User: Which surface of the target does this nanobody cover? The target is a lipocalin-like domain-containing protein from Thermoflexibacter ruber.

Target: MKRLLTCTIFILFAFYTVSCTNQQVAITIASILSQGSGTWKVSYAKFGDEEAPAGMYDGFLIVFKSNGSYSVTNPKGSAVAPTTQPTGTWKEGTRNTVIFDGTVTVREVSGTLRSNKVIFEWEVSIPGKVTTTYRIELVKV

Starting nanobody: DVQLVESGGGLVQPGGSLRLSCAASESVLGIGWVAWYRQGPGEQRELVAVIFSSGITWYADSVKGRFTISRDNAKNMVYLLMSNLRPEDTAVYYCNRGESGPWGQGTQVTVSS

Predicted starting complex, target first:
Amino acid sequence: MKRLLTCTIFILFAFYTVSCTNQQVAITIASILSQGSGTWKVSYAKFGDEEAPAGMYDGFLIVFKSNGSYSVTNPKGSAVAPTTQPTGTWKEGTRNTVIFDGTVTVREVSGTLRSNKVIFEWEVSIPGKVTTTYRIELVKV
Amino acid sequence: DVQLVESGGGLVQPGGSLRLSCAASESVLGIGWVAWYRQGPGEQRELVAVIFSSGITWYADSVKGRFTISRDNAKNMVYLLMSNLRPEDTAVYYCNRGESGPWGQGTQVTVSS
């Protein structure tokens, strides 16, 4: 019983939805990403079979706000993330996906989601090149 | 296993150009990404440019628009074309496929008027 929806109060409701803070919503990627400060850093990146060199994403931060906006701090200018701009929009899609800027859909890698760690994968197609799977790991700051 | 040997450094004027070469002892297609790093006097090595086996490239902001990394698979070479050089580009340049080493001797680039 994982929804934050209503206050309730009876012993008969042993699995609970409780009080005025009870949004017992199923645990979702969106609720994890935007909870608290909503601030995450890249701890790992891979392009196809190749891990990104260390330093490529130093200082990268992304903030997910519950209003559906994001902001990115990217002092190295790396293109390791699915975001297309320093600020933009995000929303939860179907089947554990997140949609950035209405254009890039990433999938959460099944079995790895935690309150302080998220792993995303998505495909990048460049004309004239094979489609490459990108993977990033975000950890909460 | 794979040796990477840097060459092509030298003394140039501000605004000048140089092309650095990175010769690999084995096929560059089989070694994954190759990166150029640089180290100025008393500084830590910093990542400058990367070319992935897919052909995707990345550049540090300090060199973006001025430097171009490329790969010639037939010659087992990776290049760094440096244009519009500035005094702050003065460093020993290294090519490597791992930040831990082994590092080659590097090639000195000096930008001085």

Reply: It covers a loop running from target Glu50 to Met56, along with neighbouring strands and a second loop around Ser78. Binder Trp33, Leu47, Val50 and Phe52 gather around target Pro53. Every structure and binding effect here is inferred by computation rather than measured.

User: What comes of giving the binder isoleucine in place of Leu29, lysine in place of Ile31, glutamate in place of Ile56 and arginine in place of Glu99?

Reply: A large predicted gain, making this mutant the running best. Arg99 forms a salt bridge with target Glu51, and Glu56 hydrogen-bonds to target Tyr134, which isoleucine only rested against. Positions 29 and 31 make no lasting contact. Reversing the charge beside an acidic loop plausibly helps, though no substitution is isolated.

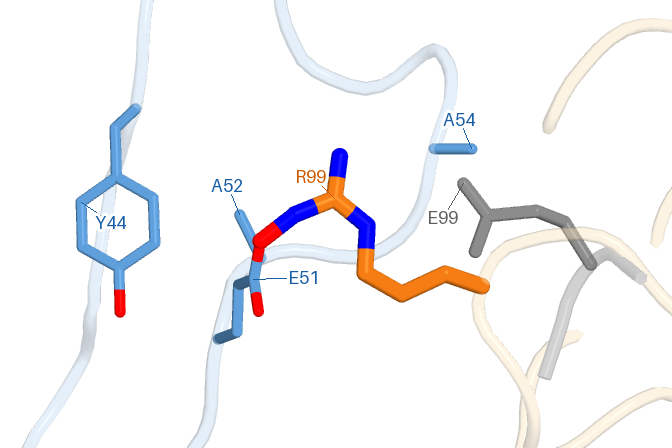
Arginine in place of Glu99 near target Glu51 and Ala54, with the old side chain gray, the new one orange and the target blue. Throughout, dashed lines are the polar contacts of just the one model drawn; the text follows the consensus of the predictions, so the two can differ.

User: What about leucine in place of Trp33 and valine in place of Phe52?

Reply: The pair is predicted to be neutral, so the running best stands. Leu33 still touches target Glu50 and Pro53 but lacks tryptophan's hydrogen bond to the Glu51 backbone. Val52 keeps only target Phe47, while binder Glu56 gains target Val80, perhaps compensating.

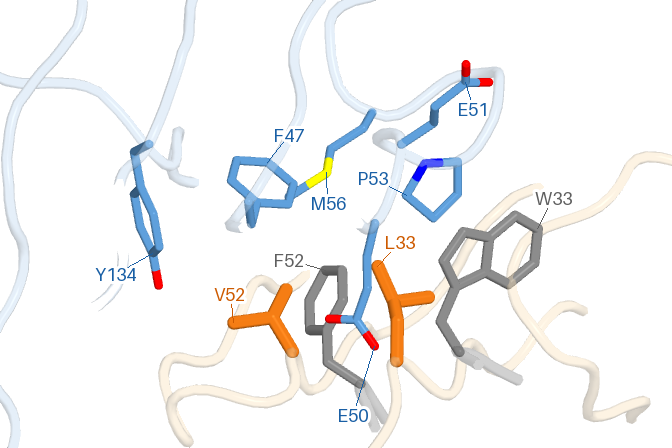
Leucine in place of Trp33 and valine in place of Phe52, with target Phe47, Glu50 and Pro53.

User: And tyrosine in place of Ser53, methionine in place of Glu56, tyrosine in place of Trp58 and valine in place of Arg99?

Reply: This mutant is expected to be a much weaker binder. The replaced residues make polar bonds to target Glu50, Tyr134, Ser78 and Glu51, respectively. Disrupting them may matter, but the mutant has no reliable modelled placement to check.

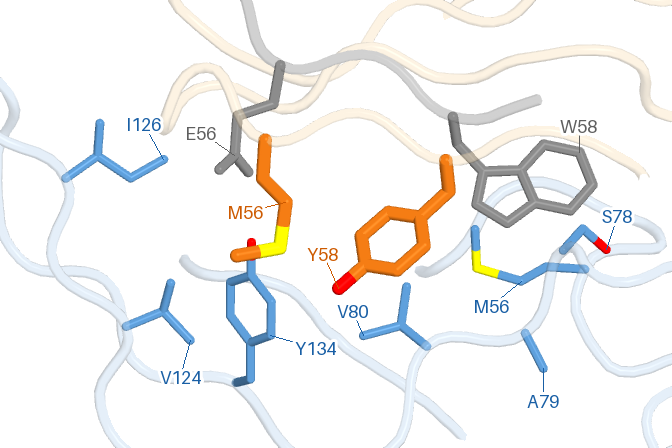
Tyrosine in place of Trp58 and methionine in place of Glu56, with target Met56, Ser78 and Tyr134.

User: Isoleucine in place of Val50, alanine in place of Phe52, glutamine in place of Ser53 and aspartate in place of Ser54?

Reply: They are predicted to weaken binding greatly, and the new contacts are uncertain. Alanine removes a ring lying against target Phe47 and Pro53, and aspartate adds negative charge near an acidic loop. Either could contribute.

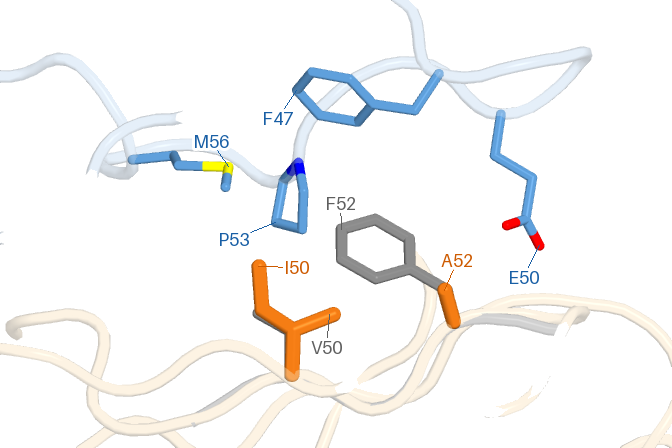
Alanine in place of Phe52 and isoleucine in place of Val50, overlaid on the earlier pose beside target Phe47 and Pro53.

User: How about leucine in place of Trp58 and tyrosine in place of Arg99?

Reply: A large predicted loss, with no dependable arrangement on the target. Leucine cannot reproduce tryptophan's hydrogen bond to the backbone of target Ser78, nor tyrosine the salt bridge with target Glu51, which may explain it.

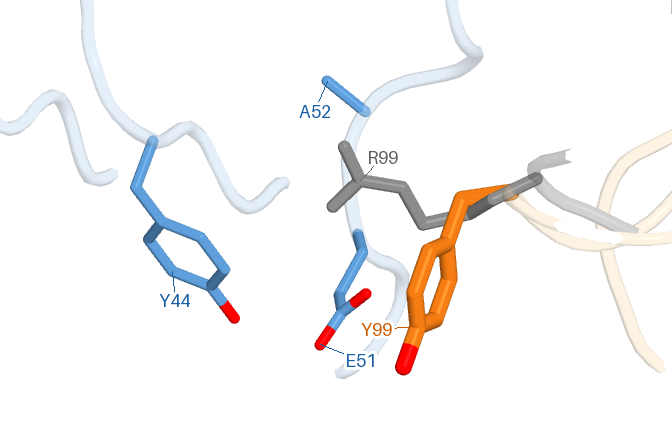
Tyrosine in place of Arg99, with target Tyr44, Glu51 and Ala52.

User: Leucine in place of Phe52, together with arginine in place of Gly98?

Reply: This is a better predicted binder and becomes the running best. Leu52 keeps target Phe47 and trades Glu50 and Pro53 for Val80 and Tyr134, suitable neighbours for a hydrophobic side chain. Where glycine made no steady contact, Arg98 forms a salt bridge with target Glu50, possibly offsetting the hydrogen bonds that binder Trp33 and Ser53 lose to that residue.

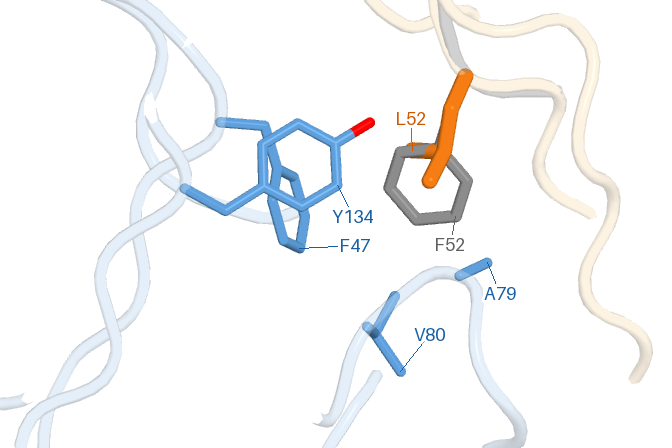
Leucine in place of Phe52, with the old binder overlaid on the new pose, near target Phe47, Val80 and Tyr134.

User: What of isoleucine in place of Val50 and tyrosine in place of Ser54?

Reply: They are predicted to be strongly deleterious. Val50 rests on target Pro53 and Met56, while Ser54 grazes target Val124, Ile126 and Tyr134. Larger side chains may crowd these sites, though no trustworthy pose confirms it.

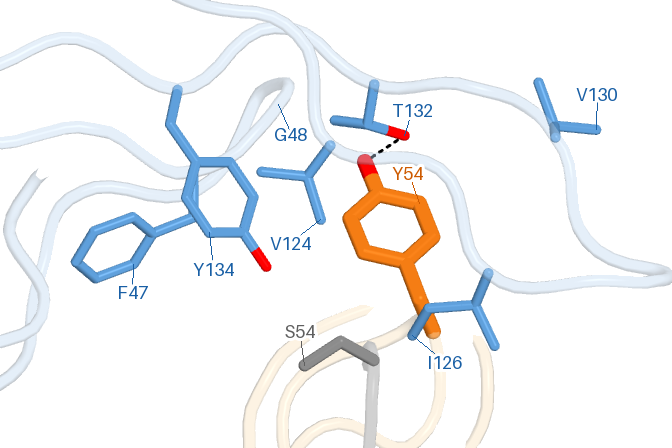
Tyrosine in place of Ser54, with target Val124, Ile126 and Tyr134.

User: And alanine in place of Ser54 with phenylalanine in place of Tyr59?

Reply: A predicted gain, and both carry forward. Binder Ala54 settles against target Val124, and its backbone hydrogen-bonds to Tyr134. A small nonpolar group probably suits this hydrophobic patch better than a hydroxyl. Position 59, previously without steady contact, now brushes target Gly77 and Ser78.

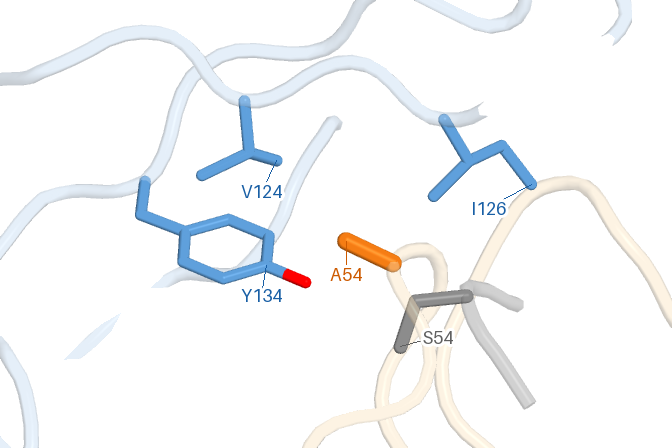
Alanine in place of Ser54, with target Val124, Ile126 and Tyr134.

User: Valine in place of Trp33 and lysine in place of Arg97?

Reply: That makes a far poorer predicted binder. Lys97 gains a salt bridge with target Glu50, which arginine only skimmed, but Val33 loses target Ala52 and the hydrogen bond to the Glu51 backbone. Packing against target Val124 and Tyr134 also diminishes, so the cost may be spread across the interface.

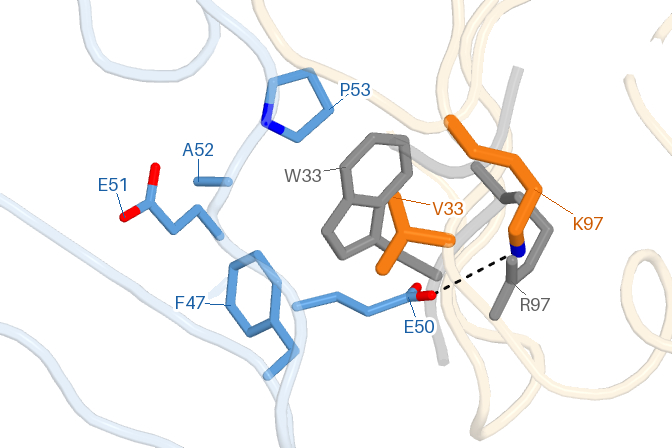
Valine in place of Trp33 and lysine in place of Arg97, with target Glu50, Glu51 and Pro53.

User: What happens with isoleucine in place of Gly32 and glycine in place of Glu56?

Reply: Binding is predicted to weaken sharply. Position 32 has no stable contact either way. Gly56 gives up both the hydrogen bond and the packing with target Tyr134, and binder Ala54 leaves target Val124, suggesting a looser hold on the strands.

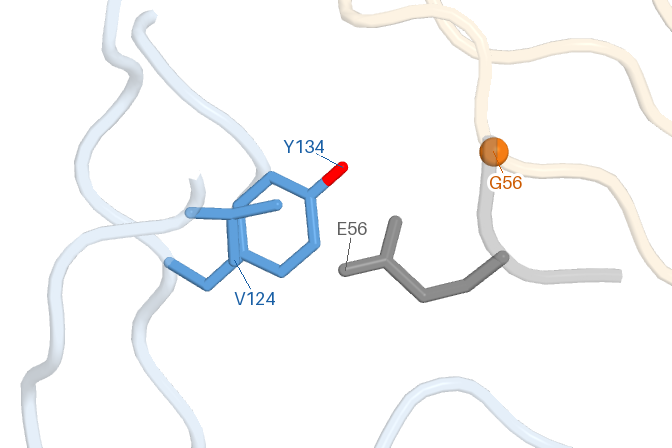
Glycine in place of Glu56, with target Val124 and Tyr134.

User: Valine in place of Leu52 and asparagine in place of Trp58?

Reply: The predicted loss is large. Val52 keeps target Phe47 but exchanges Tyr134 for Val80. Tryptophan's broad ring covered target Met56 and Gly77 through Ala79, whereas asparagine offers only a hydrogen bond to the Gly77 backbone. Reduced packing is a likely cause.

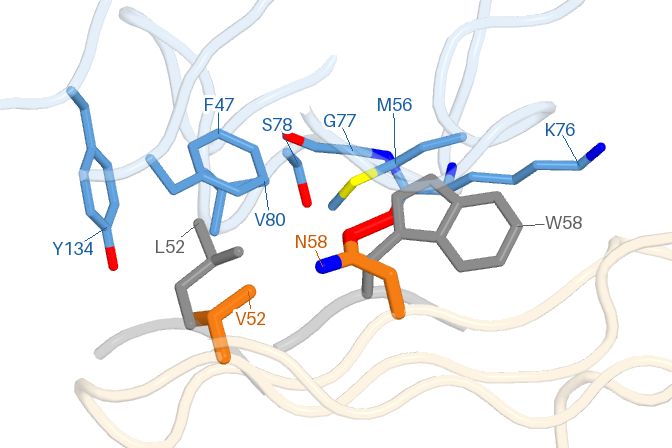
Asparagine in place of Trp58 and valine in place of Leu52, with target Phe47, Met56 and Gly77.

User: Suppose valine in place of Leu52 comes with lysine in place of Arg97?

Reply: This too is expected to be a much weaker binder. Val52 scarcely reaches target Phe47 and Tyr134, where leucine sat firmly, and Lys97 loses arginine's faint touch on target Glu50. Valine may be too short in this setting, although an earlier mutant containing it is predicted to be neutral.

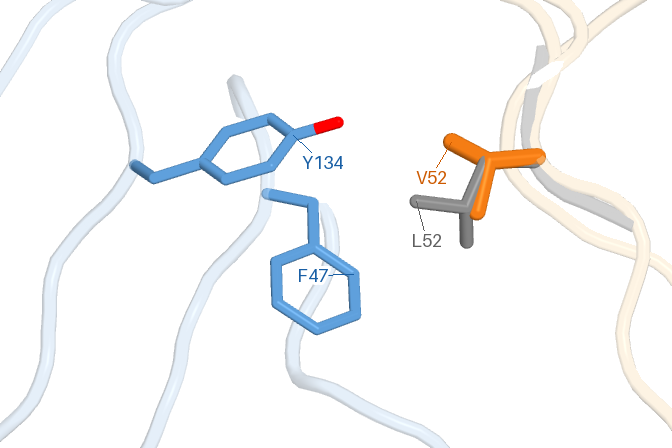
Valine in place of Leu52, with the old binder overlaid on the new pose, beside target Phe47 and Tyr134.

User: Isoleucine in place of Val50, asparagine in place of Ser53, histidine in place of Arg97 and lysine in place of Arg99?

Reply: Together they are predicted to be highly deleterious, leaving no credible pose to explain why. Lysine keeps the charge but may not match arginine's bonds to both target Glu51 and the Ala52 backbone. Ile50 again accompanies a loss, though never alone.

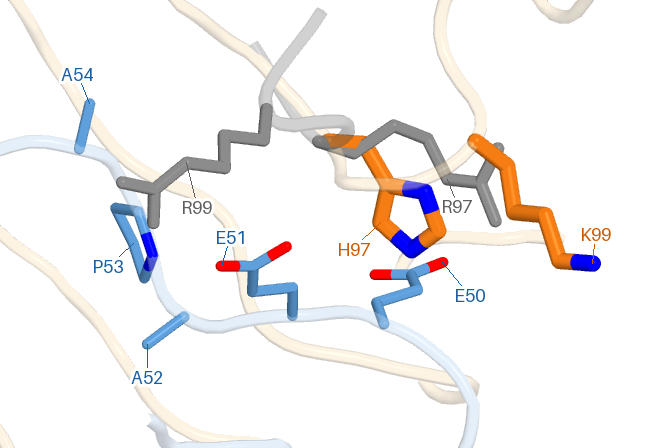
Lysine in place of Arg99 and histidine in place of Arg97, overlaid on the earlier pose near target Glu50, Glu51 and Ala52.

User: What about phenylalanine in place of Leu52, lysine in place of Ser53, serine in place of Ala54 and tyrosine in place of Phe59?

Reply: The mutant is a poorer predicted binder. Phe52 and Ser54 give up contacts with target Tyr134, Ser54 also leaves target Val124, and Tyr59 has no steady partner. Lys53 merely grazes target Asp49 and Glu50, apparently too little to compensate.

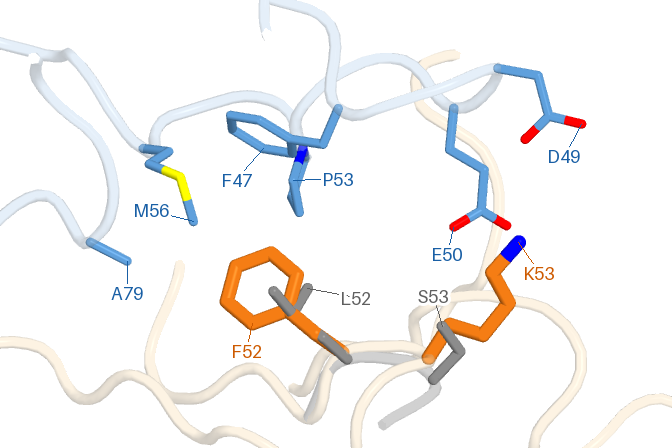
Phenylalanine in place of Leu52 and lysine in place of Ser53, with the old binder overlaid on the new pose, near target Phe47, Asp49 and Glu50.

User: Tryptophan in place of Ala35, tyrosine in place of Leu52, threonine in place of Ser53 and tyrosine in place of Arg97?

Reply: These are predicted to weaken binding severely. Ala35 already touches target Pro53, and Leu52 meets target Phe47 and Tyr134, so added rings may not fit. The mutant's placement is too uncertain to tell.

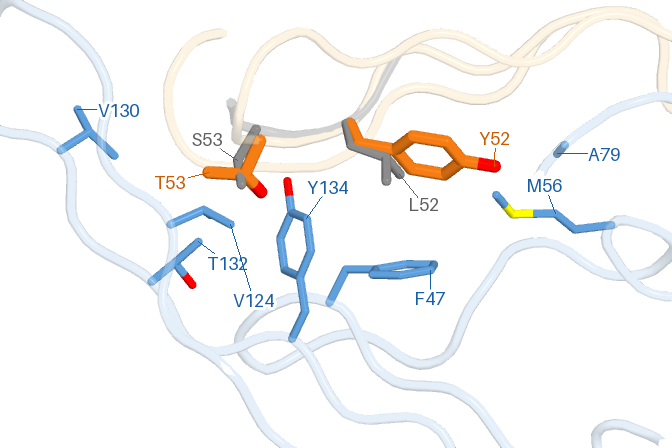
Tyrosine in place of Leu52 and threonine in place of Ser53, overlaid on the earlier pose near target Phe47, Thr132 and Tyr134.

User: And leucine in place of both Gly30 and Lys31, phenylalanine in place of Ser53 and serine in place of Gly101?

Reply: The set is predicted to be beneficial and gives a new running best. Where serine hardly reached the strands, Phe53 lies across target Val124 to Ile126, Val130 to Thr132 and Tyr134, with a backbone hydrogen bond to Tyr134. Burying that surface is a plausible explanation, since the other substitutions make no persistent contact, but their share is unknown.

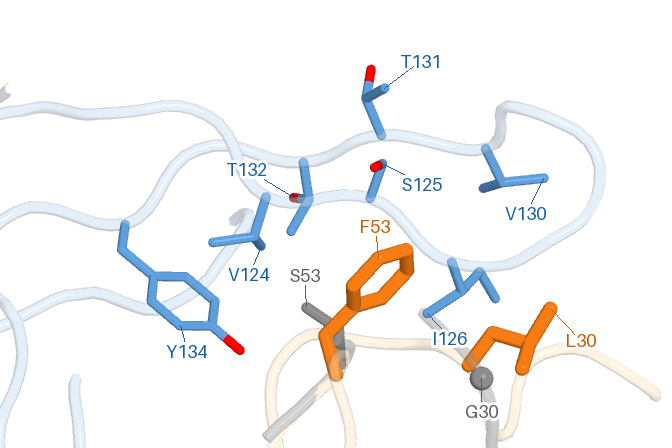
Phenylalanine in place of Ser53 and leucine in place of Gly30, with target Val124, Ile126, Val130 and Tyr134.

User: Histidine in place of Trp58 and threonine in place of Arg99?

Reply: A predicted loss. His58 still meets target Met56 and Ser78 but loses Lys76. Thr99 keeps the hydrogen bond to the backbone of target Ala52 but forfeits the Glu51 salt bridge. Both the smaller ring and the missing charge could matter.

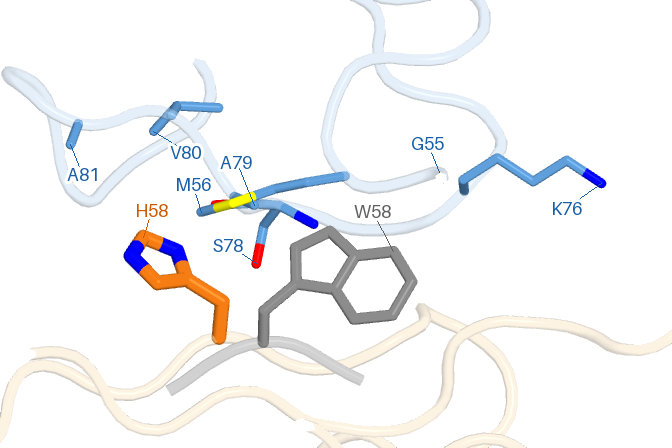
Histidine in place of Trp58, with target Met56, Lys76 and Ser78.

User: What about isoleucine in place of Val28 and lysine in place of Ser100?

Reply: They are predicted to strengthen binding, and both are kept. Neither position steadily touches the target before or after, so the contacts do not explain the gain.

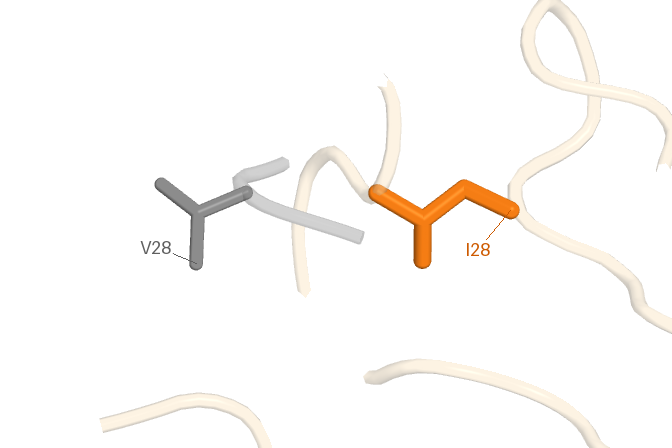
Isoleucine in place of Val28, with no target residue close enough to draw.

User: Which design is best overall?

Reply: That last mutant, which is expected to be a far stronger binder than the starting nanobody and has a confidently modelled interface.

Final nanobody: DVQLVESGGGLVQPGGSLRLSCAASESIILLGWVAWYRQGPGEQRELVAVILFAGETWFADSVKGRFTISRDNAKNMVYLLMSNLRPEDTAVYYCNRRRKSPWGQGTQVTVSS

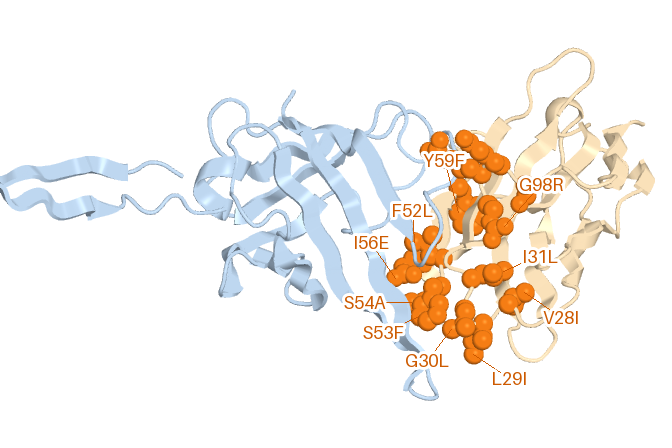
The whole final complex, with the target pale blue, the binder pale orange and side chains that differ from the start as orange spheres.

User: What does this target want from a binder?

Reply: The predictions favor positive charge facing the acidic loop, with binder Arg97 and Arg98 pairing with target Glu50, and Arg99 with target Glu51. Nearby, binder Trp33, Leu47 and Val50 give target Pro53 a hydrophobic seat.

Against the strands bearing target Phe47, Val124 and Tyr134, they favor nonpolar binder side chains of particular sizes: leucine at 52, phenylalanine at 53 and alanine at 54, with Glu56 supplying a hydrogen bond. Binder position 58 appears to need tryptophan, which spans target Met56 and the Ser78 loop while bonding to their backbones.

They disfavor shrinking binder Trp58, removing the charge at 99, stripping the side chain from 56, and adding bulk at 35, 50 or 54. Because the substitutions all come in groups, each of these preferences remains an inference.